The starting design is a 90-residue helical minibinder that lays its second and third helices against the probable D-glycero-D-manno-heptose-1,7-bisphosphate 7-phosphatase of Thermoplasma volcanium.

Target sequence: MKTLFIDRDGTINKDCPYCHNPSDLFIYPDAVDLLQRYQDDGFRIIIVTNQSGIGRGYFTESQFKEFSDFMNDKLKENGIVISAIYYCPHKPEDSCNCRKPETGLFSEVLEDYKVDIPSSIVVGDRNEIDGEFARRIKLPFRLLRH

Starting binder sequence: GMAEKLKAAYEAAQARVREIAKQGATPALFQEYMDMLEKKFNSTLGVLEVFEKKYKNDPERLERSEAFLLAYHKDDMLSIIRQFRRAVAQ

Backbone model:
């Protein structure tokens, strides 16, 4: 299935460093519109996100999952399906293989899903992170800025 | 209708998870993945309700959206099954 790999913070919702409270959630209307257009065109939507707040101890994995569920419920109110969220919990200093632009999260998706790679695309708000991630996995990149 | 097709795919996935669990899953691991299937199914039913309201006056668009939702749902069920099989094998 063709897949939209999309960043979360700064792309779908307003970036709020280390926020995990549902009341802090602001979803961008043009992000909702973009997600709907891709879904209408037959794309599965998978979120790929760096979440160093977990590794830094600013919030727990459980708090991250609760915030993610709340966001997915809001997107569902617009008829948008998020198939999965793949995230890196590490600090930059941990030198892991999964923090974007490293490609470990893409490898994890491929273990779980049959992806039509030639028809897939990456969307994010940072060329040096999301664009470089797209370049390394050999997918086209679309910049979405707010 | 479409809700019955979504339920059938969910029930098939449940049966597959039960079958794999016999190969050595702990009760906690088994229950974790059964809960994942149920959560995904309930979420997908919620989206179906939104489509039915949103496209009630556009039957061609509703039909395409529901067919796509069914394809998504089956693929998500297969993904959860693959994840469970790996977890049991480890």
């Amino acid at each position: 299935m063709k897949t939209l790999f999309i960043d979360r913070d700064g792309t779908i919702n307003k970036d709020c460093p280390y926020c995990h409270n549902p009341s802090d959630l602001f979803i961008y209307p043009d992000a909702v519109d973009l997600l709907q257009r891709y879904q209408d065109d037959g794309f599965r939507i998978i979120i790929v996100t760096n979440q160093s707040g977990i590794g830094r101890g600013y919030f727990t994995e459980s708090q991250f999952k609760e915030f993610s569920d709340f966001m997915n419920d809001k997107l569902k109110e617009n008829g948008i399906v998020i198939s999965a969220i793949y995230y890196c919990p590490h600090k930059p200093e941990d030198s892991c293989n999964c923090r974007k632009p490293e490609t470990g999260l893409f490898s994890e998706v491929l273990e779980d899903y049959k992806v039509d790679i030639p028809s897939s695309i990456v969307v994010g708000d940072r060329n040096e992170i999301d664009g470089e991630f797209a370049r390394r996995i050999k997918l086209p990149f679309r910049l979405l800025r707010h | 209708g479409m809700a019955e097709k979504l339920k059938a795919a969910y029930e098939a996935a449940q049966a597959r998870v039960r079958e794999i669990a016999k190969q050595g899953a702990t009760p906690a691991l088994f229950q974790e993945y059964m809960d994942m299937l149920e959560k995904k199914f309930n979420s997908t039913l919620g989206v179906l309700e939104v489509f039915e309201k949103k496209y009630k006056n556009d039957p061609e668009r509703l039909e395409r959206s529901e067919a796509f939702l069914l394809a998504y749902h089956k693929d998500d069920m297969l993904s959860i099954i693959r994840q469970f099989r790996r977890a049991v094998a480890q």

All structures and effects described here are computed from predicted models of the interface, not measured.

On binder helix 2, V47, V50 and F51 gather around the target's loop residue G79, while K39 pairs with target D69. On helix 3, R61 pairs with target D40, F68 and Y72 cover the region around target F43, and a polar stretch from D75 to R86 meets target R44, S83, D112 and Y113. Each variant is made from the current lead, the best design so far, and compared with it.

The first swap, R82N, replaces a helix 3 arginine that hydrogen-bonds to the backbone of target D112. Predicted affinity probably decreases, and arginine stays. Asparagine keeps that bond, but binder S79 loses its own bond to the same residue and V50 leaves target G79, hinting at a small shift in fit.

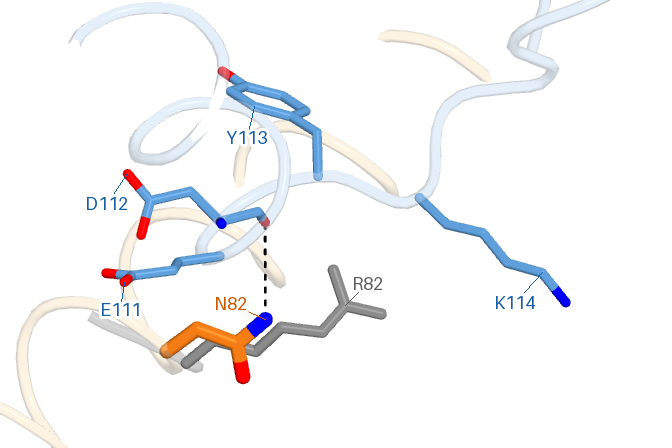
R82N is shown with the old side chain in gray, the new one in orange, and target E111, D112, Y113 and K114 in blue. Only one of the repeated predictions is pictured each time, with dashes for its possible hydrogen bonds; a bond that most other predictions lack is treated as absent in the text.

S43Q lengthens a helix 2 serine that only grazes target K76. Predicted binding is essentially unchanged, and the swap is not kept. Glutamine makes the same glancing contact, which suggests that neither side chain contributes much here.

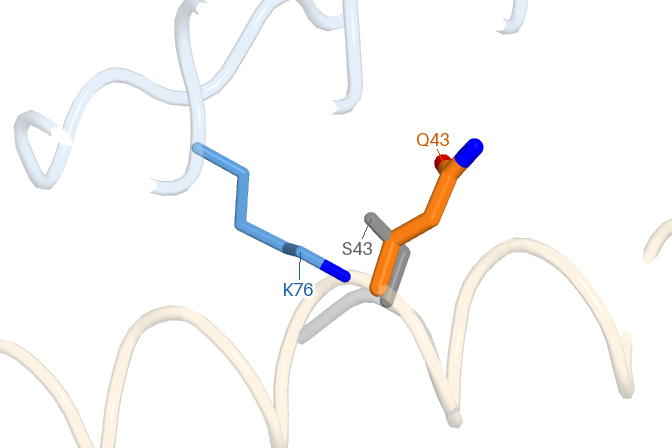
S43Q appears beside target K76.

R86K alters the helix 3 arginine that forms a salt bridge with target D112. The variant performs about as well as the lead in silico and does not replace it. Lysine pairs with both E111 and D112 of the target, so either positive side chain appears to suit this acidic patch.

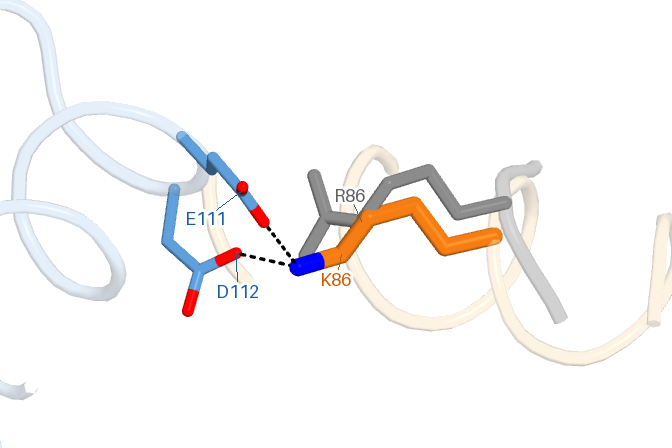
R86K is drawn with target E111 and D112.

The next variant combines V47F, K54H and R86K. In the lead, V47 rests against target K76, G79 and V81, K54 hydrogen-bonds to target Q36, and R86 pairs with target D112. The combination is predicted to bind far more weakly. The binder has no reliable placement, so contacts cannot explain the loss. Because R86K alone is neutral, suspicion falls on the two helix 2 swaps.

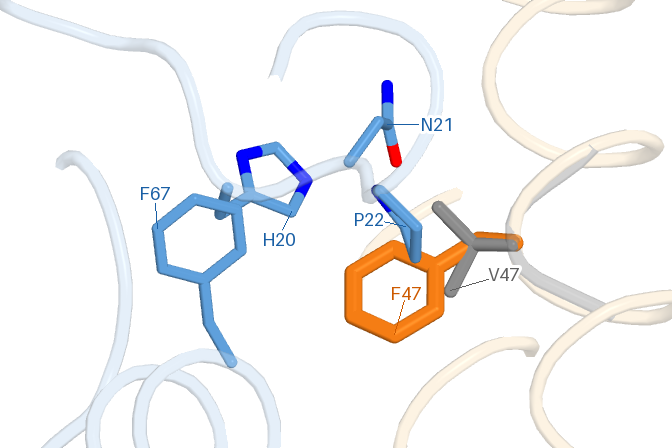
V47F is shown with target H20, N21, P22 and F67, with the lead superimposed on the variant's pose.

D75Q removes the charge from a helix 3 aspartate that forms a salt bridge with target R44. The swap is computed to be unfavorable. Glutamine hydrogen-bonds to that arginine and touches target M1, but these neutral contacts apparently do not make up for the lost charge pair.

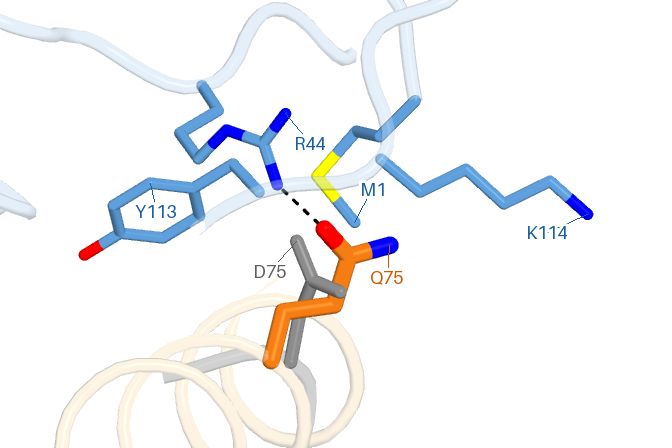
D75Q appears with target M1, R44, Y113 and K114.

V47W puts the largest side chain in place of the valine nestled against target K76, G79 and V81. Predicted affinity decreases sharply. Tryptophan still touches target K76 and V81 and bonds to the backbone of target I80, but neither it nor binder V50 contacts G79, and binder K40 and K54 each lose a hydrogen bond. The ring probably pushes helix 2 out of its close fit.

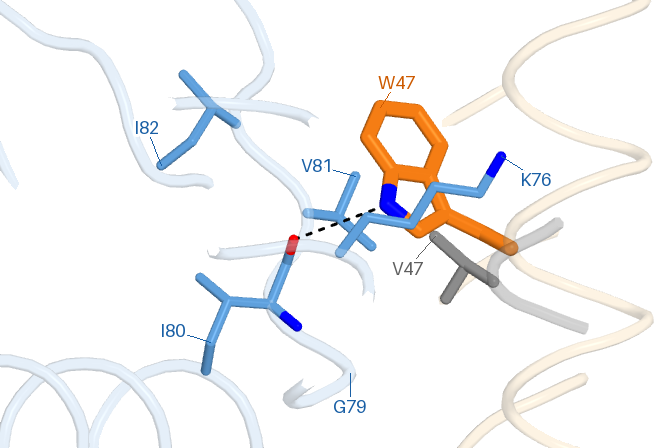
V47W is drawn alongside target K76, G79, I80, V81 and I82.

F51T, D75W and D76H come together. F51 lies against target G79, D75 pairs with target R44, and D76 hydrogen-bonds to target S83 and Y113. This variant underperforms badly in silico, and its position on the target becomes uncertain. Removing an aromatic contact and two acidic groups could destabilize the docking of both helices, though the share of each swap is unknown.

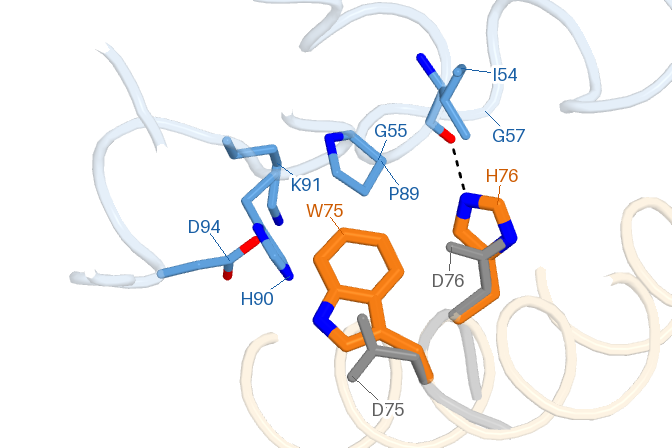
D75W and D76H appear with target I54, P89, H90, K91 and D94, with the lead overlaid on the variant's pose.

R86I exchanges the arginine paired with target D112 for a branched hydrocarbon. It is predicted to impair binding severely. Isoleucine only brushes target E111, and binder D76 loses its hydrogen bond to target Y113. Set beside the tolerated lysine, this suggests that position 86 needs a long, positively charged side chain.

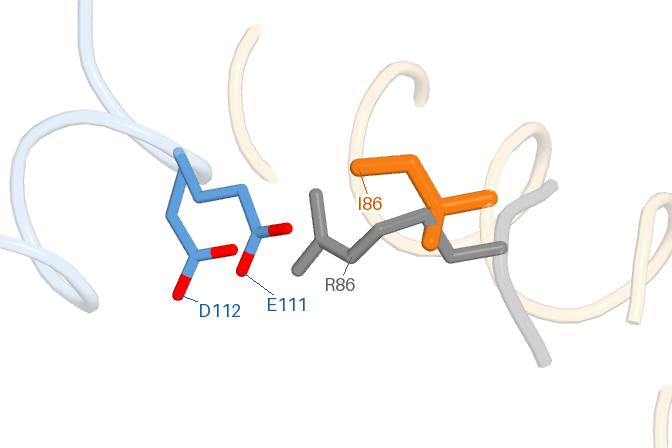
R86I is shown with target E111 and D112.

Another variant joins K54H, D75W and R82V, at residues that bond to target Q36, R44 and the backbone of D112, respectively. The set is computed to be highly unfavorable. No dependable binding mode emerges. Loss of the D75 charge plausibly contributes, as it seems to in D75Q, but the swaps cannot be separated.

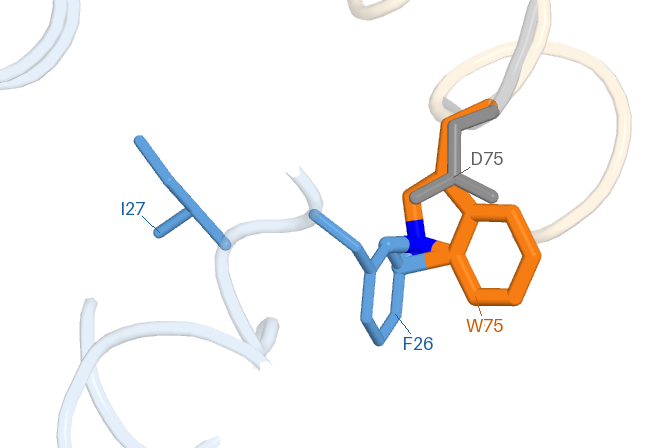
D75W is drawn with target F26 and I27, with the lead superimposed on the variant's pose.

R82K substitutes lysine for the arginine that hydrogen-bonds to the backbone of target D112. The variant is predicted to bind more tightly and becomes the current lead. Lysine lies against D112 without that bond, and binder S79 also loses its backbone bond there, so the contacts do not readily explain the gain. Perhaps lysine fits more easily than arginine while keeping the positive charge that asparagine lacks.

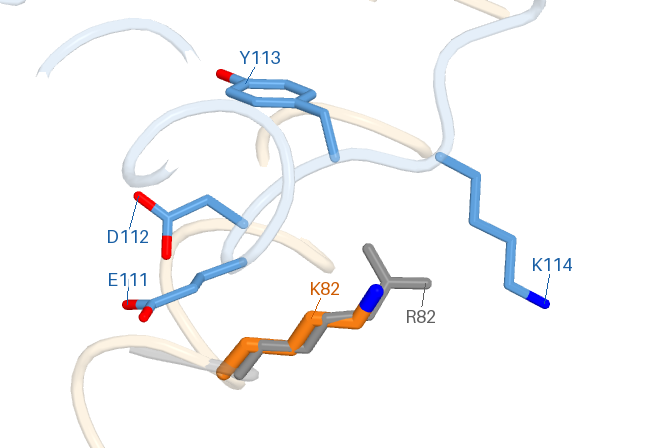
R82K appears beside target E111, D112, Y113 and K114.

K40Y changes a helix 2 lysine that hydrogen-bonds to the backbone of target I82 and S83. A large decrease in predicted affinity follows. Tyrosine keeps only the S83 bond, and binder Y72 abandons target F43 for I82 and S83. A flexible amine can serve neighboring backbone carbonyls at once, whereas the rigid ring seems to force a rearrangement.

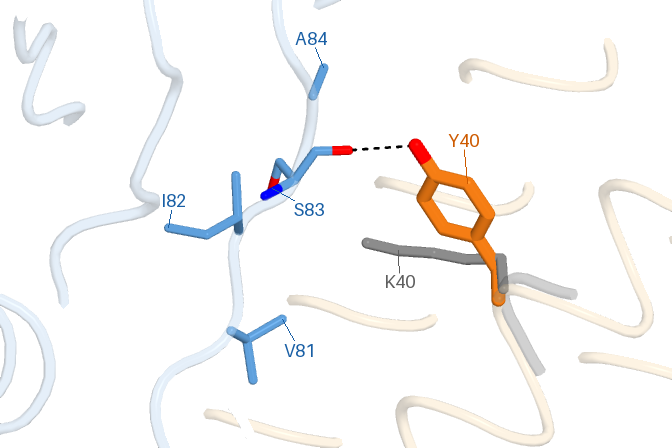
K40Y is shown with target V81, I82, S83 and A84.

E60G, F68Y and S79A all fall on helix 3. E60 has no lasting contact with the target, F68 now rests on target D41 and G42, and S79 lies against target D112 and Y113. Together the swaps are predicted to improve binding, and all three join K82 in the current lead. Y68 and A79 keep their predecessors' partners, G60 stays clear of the interface, and binder Q83 gains a hydrogen bond to target D112. Alanine favors helices and may suit a site where serine no longer bonds to the target, but no single swap can be credited.

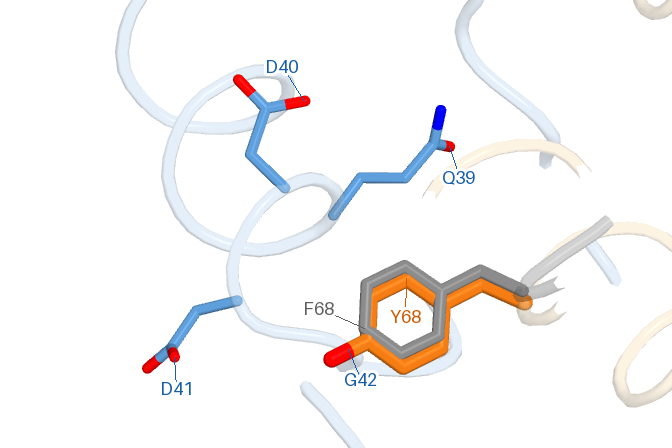
F68Y is drawn alongside target Q39, D40, D41 and G42.

G46E, D75W and Q83H are tested next. G46 on helix 2 scarcely reaches target K76, D75 contacts target R44 and Y113, and Q83 bonds to target D112. The variant is predicted to bind much more weakly, with no trustworthy placement from which to read contacts. Every variant containing D75W behaves this way, which makes tryptophan suspect, although it is never tested alone.

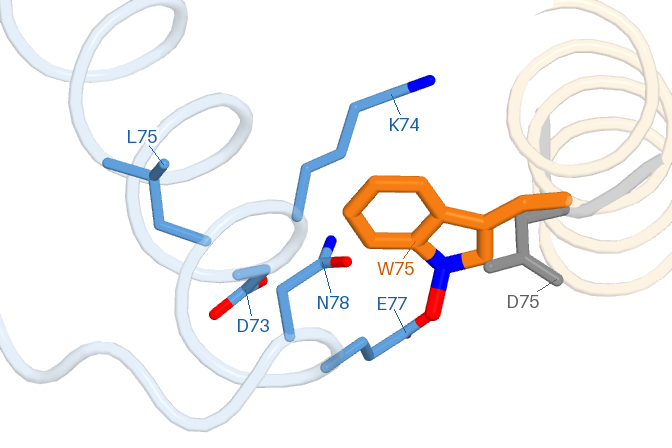
D75W appears with target D73, K74, L75, E77 and N78, with the lead overlaid on the variant's pose.

V50H, Y55T and R86Y alter both ends of the interface. V50 touches target G79, Y55 hydrogen-bonds to target Q36 in this lead, and R86 pairs with target E111 and D112. Predicted affinity falls steeply. Histidine bonds to the backbone of target E77 and G79, but T55 and Y86 make no steady contact, and binder K54 loses its bonds to target Q36 and N78. The missing charge at 86 is a likely contributor, given R86I.

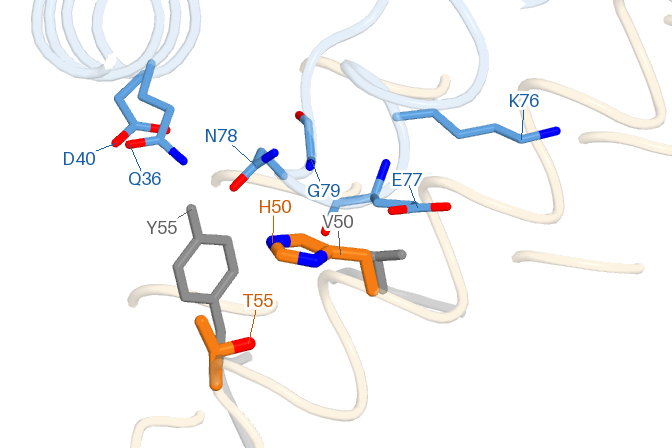
V50H and Y55T are shown with target Q36, D40, K76, E77, N78 and G79.

Y72T shrinks a helix 3 tyrosine that touches target M1, Q39, F43, R44 and V81 and bonds to the backbone of Q39 and F43. The variant outperforms the lead in silico and replaces it. Threonine touches only target M1, but binder Y68 now reaches target Q39 and takes over the bond to the F43 backbone. The smaller residue probably makes room for the tyrosine one turn away, so the benefit may depend on F68Y.

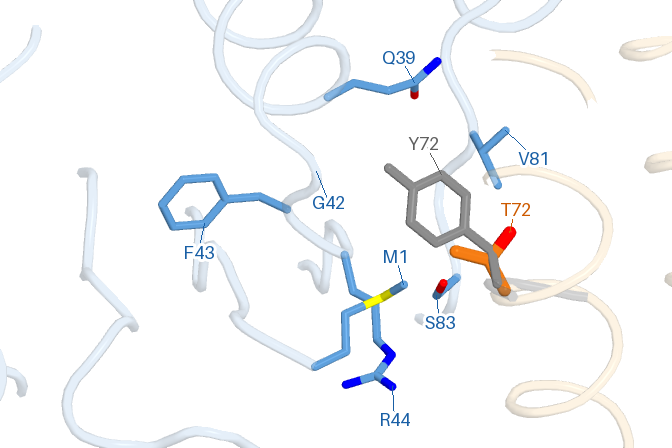
Y72T is drawn with target M1, Q39, G42, F43, R44, V81 and S83.

The best design overall carries E60G, F68Y, Y72T, S79A and R82K. Its interface is modelled with confidence, and it is predicted to bind far more tightly than the start.

Final binder sequence: GMAEKLKAAYEAAQARVREIAKQGATPALFQEYMDMLEKKFNSTLGVLEVFEKKYKNDPGRLERSEAYLLATHKDDMLAIIKQFRRAVAQ

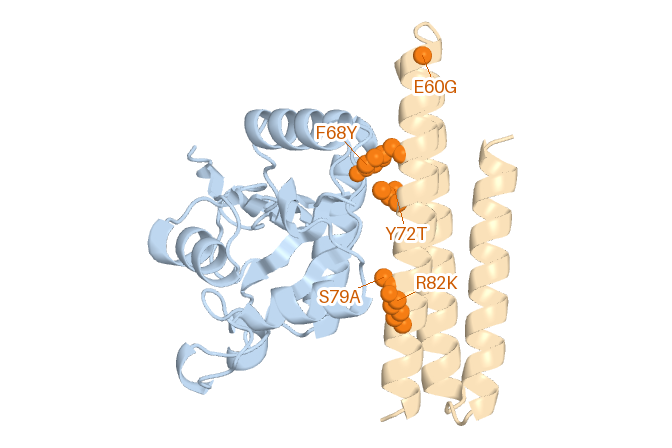
The whole final complex is shown with the target in pale blue, the binder in pale orange, and the side chains that differ from the start as orange spheres.

The predictions favor a binder that matches this target's charges: K39 against target D69, R61 against target D40, an aspartate at 75 against target R44, and arginine or lysine at 86 against target E111 and D112. The first two pairs persist but are never varied. Near target D112 and Y113, lysine is preferred at binder position 82, alanine fits at 79, and D76 and Q83 supply hydrogen bonds.

On helix 2, the models favor a compact valine at 47, with V50 and F51 against target G79, and retain lysines at 40 and 54 as hydrogen-bond donors. Beside target F43, they favor a tyrosine at binder position 68 with a small neighbor at 72. They disfavor bulky rings at 40 and 47, probably also at 75, and any loss of charge at 75 or 86.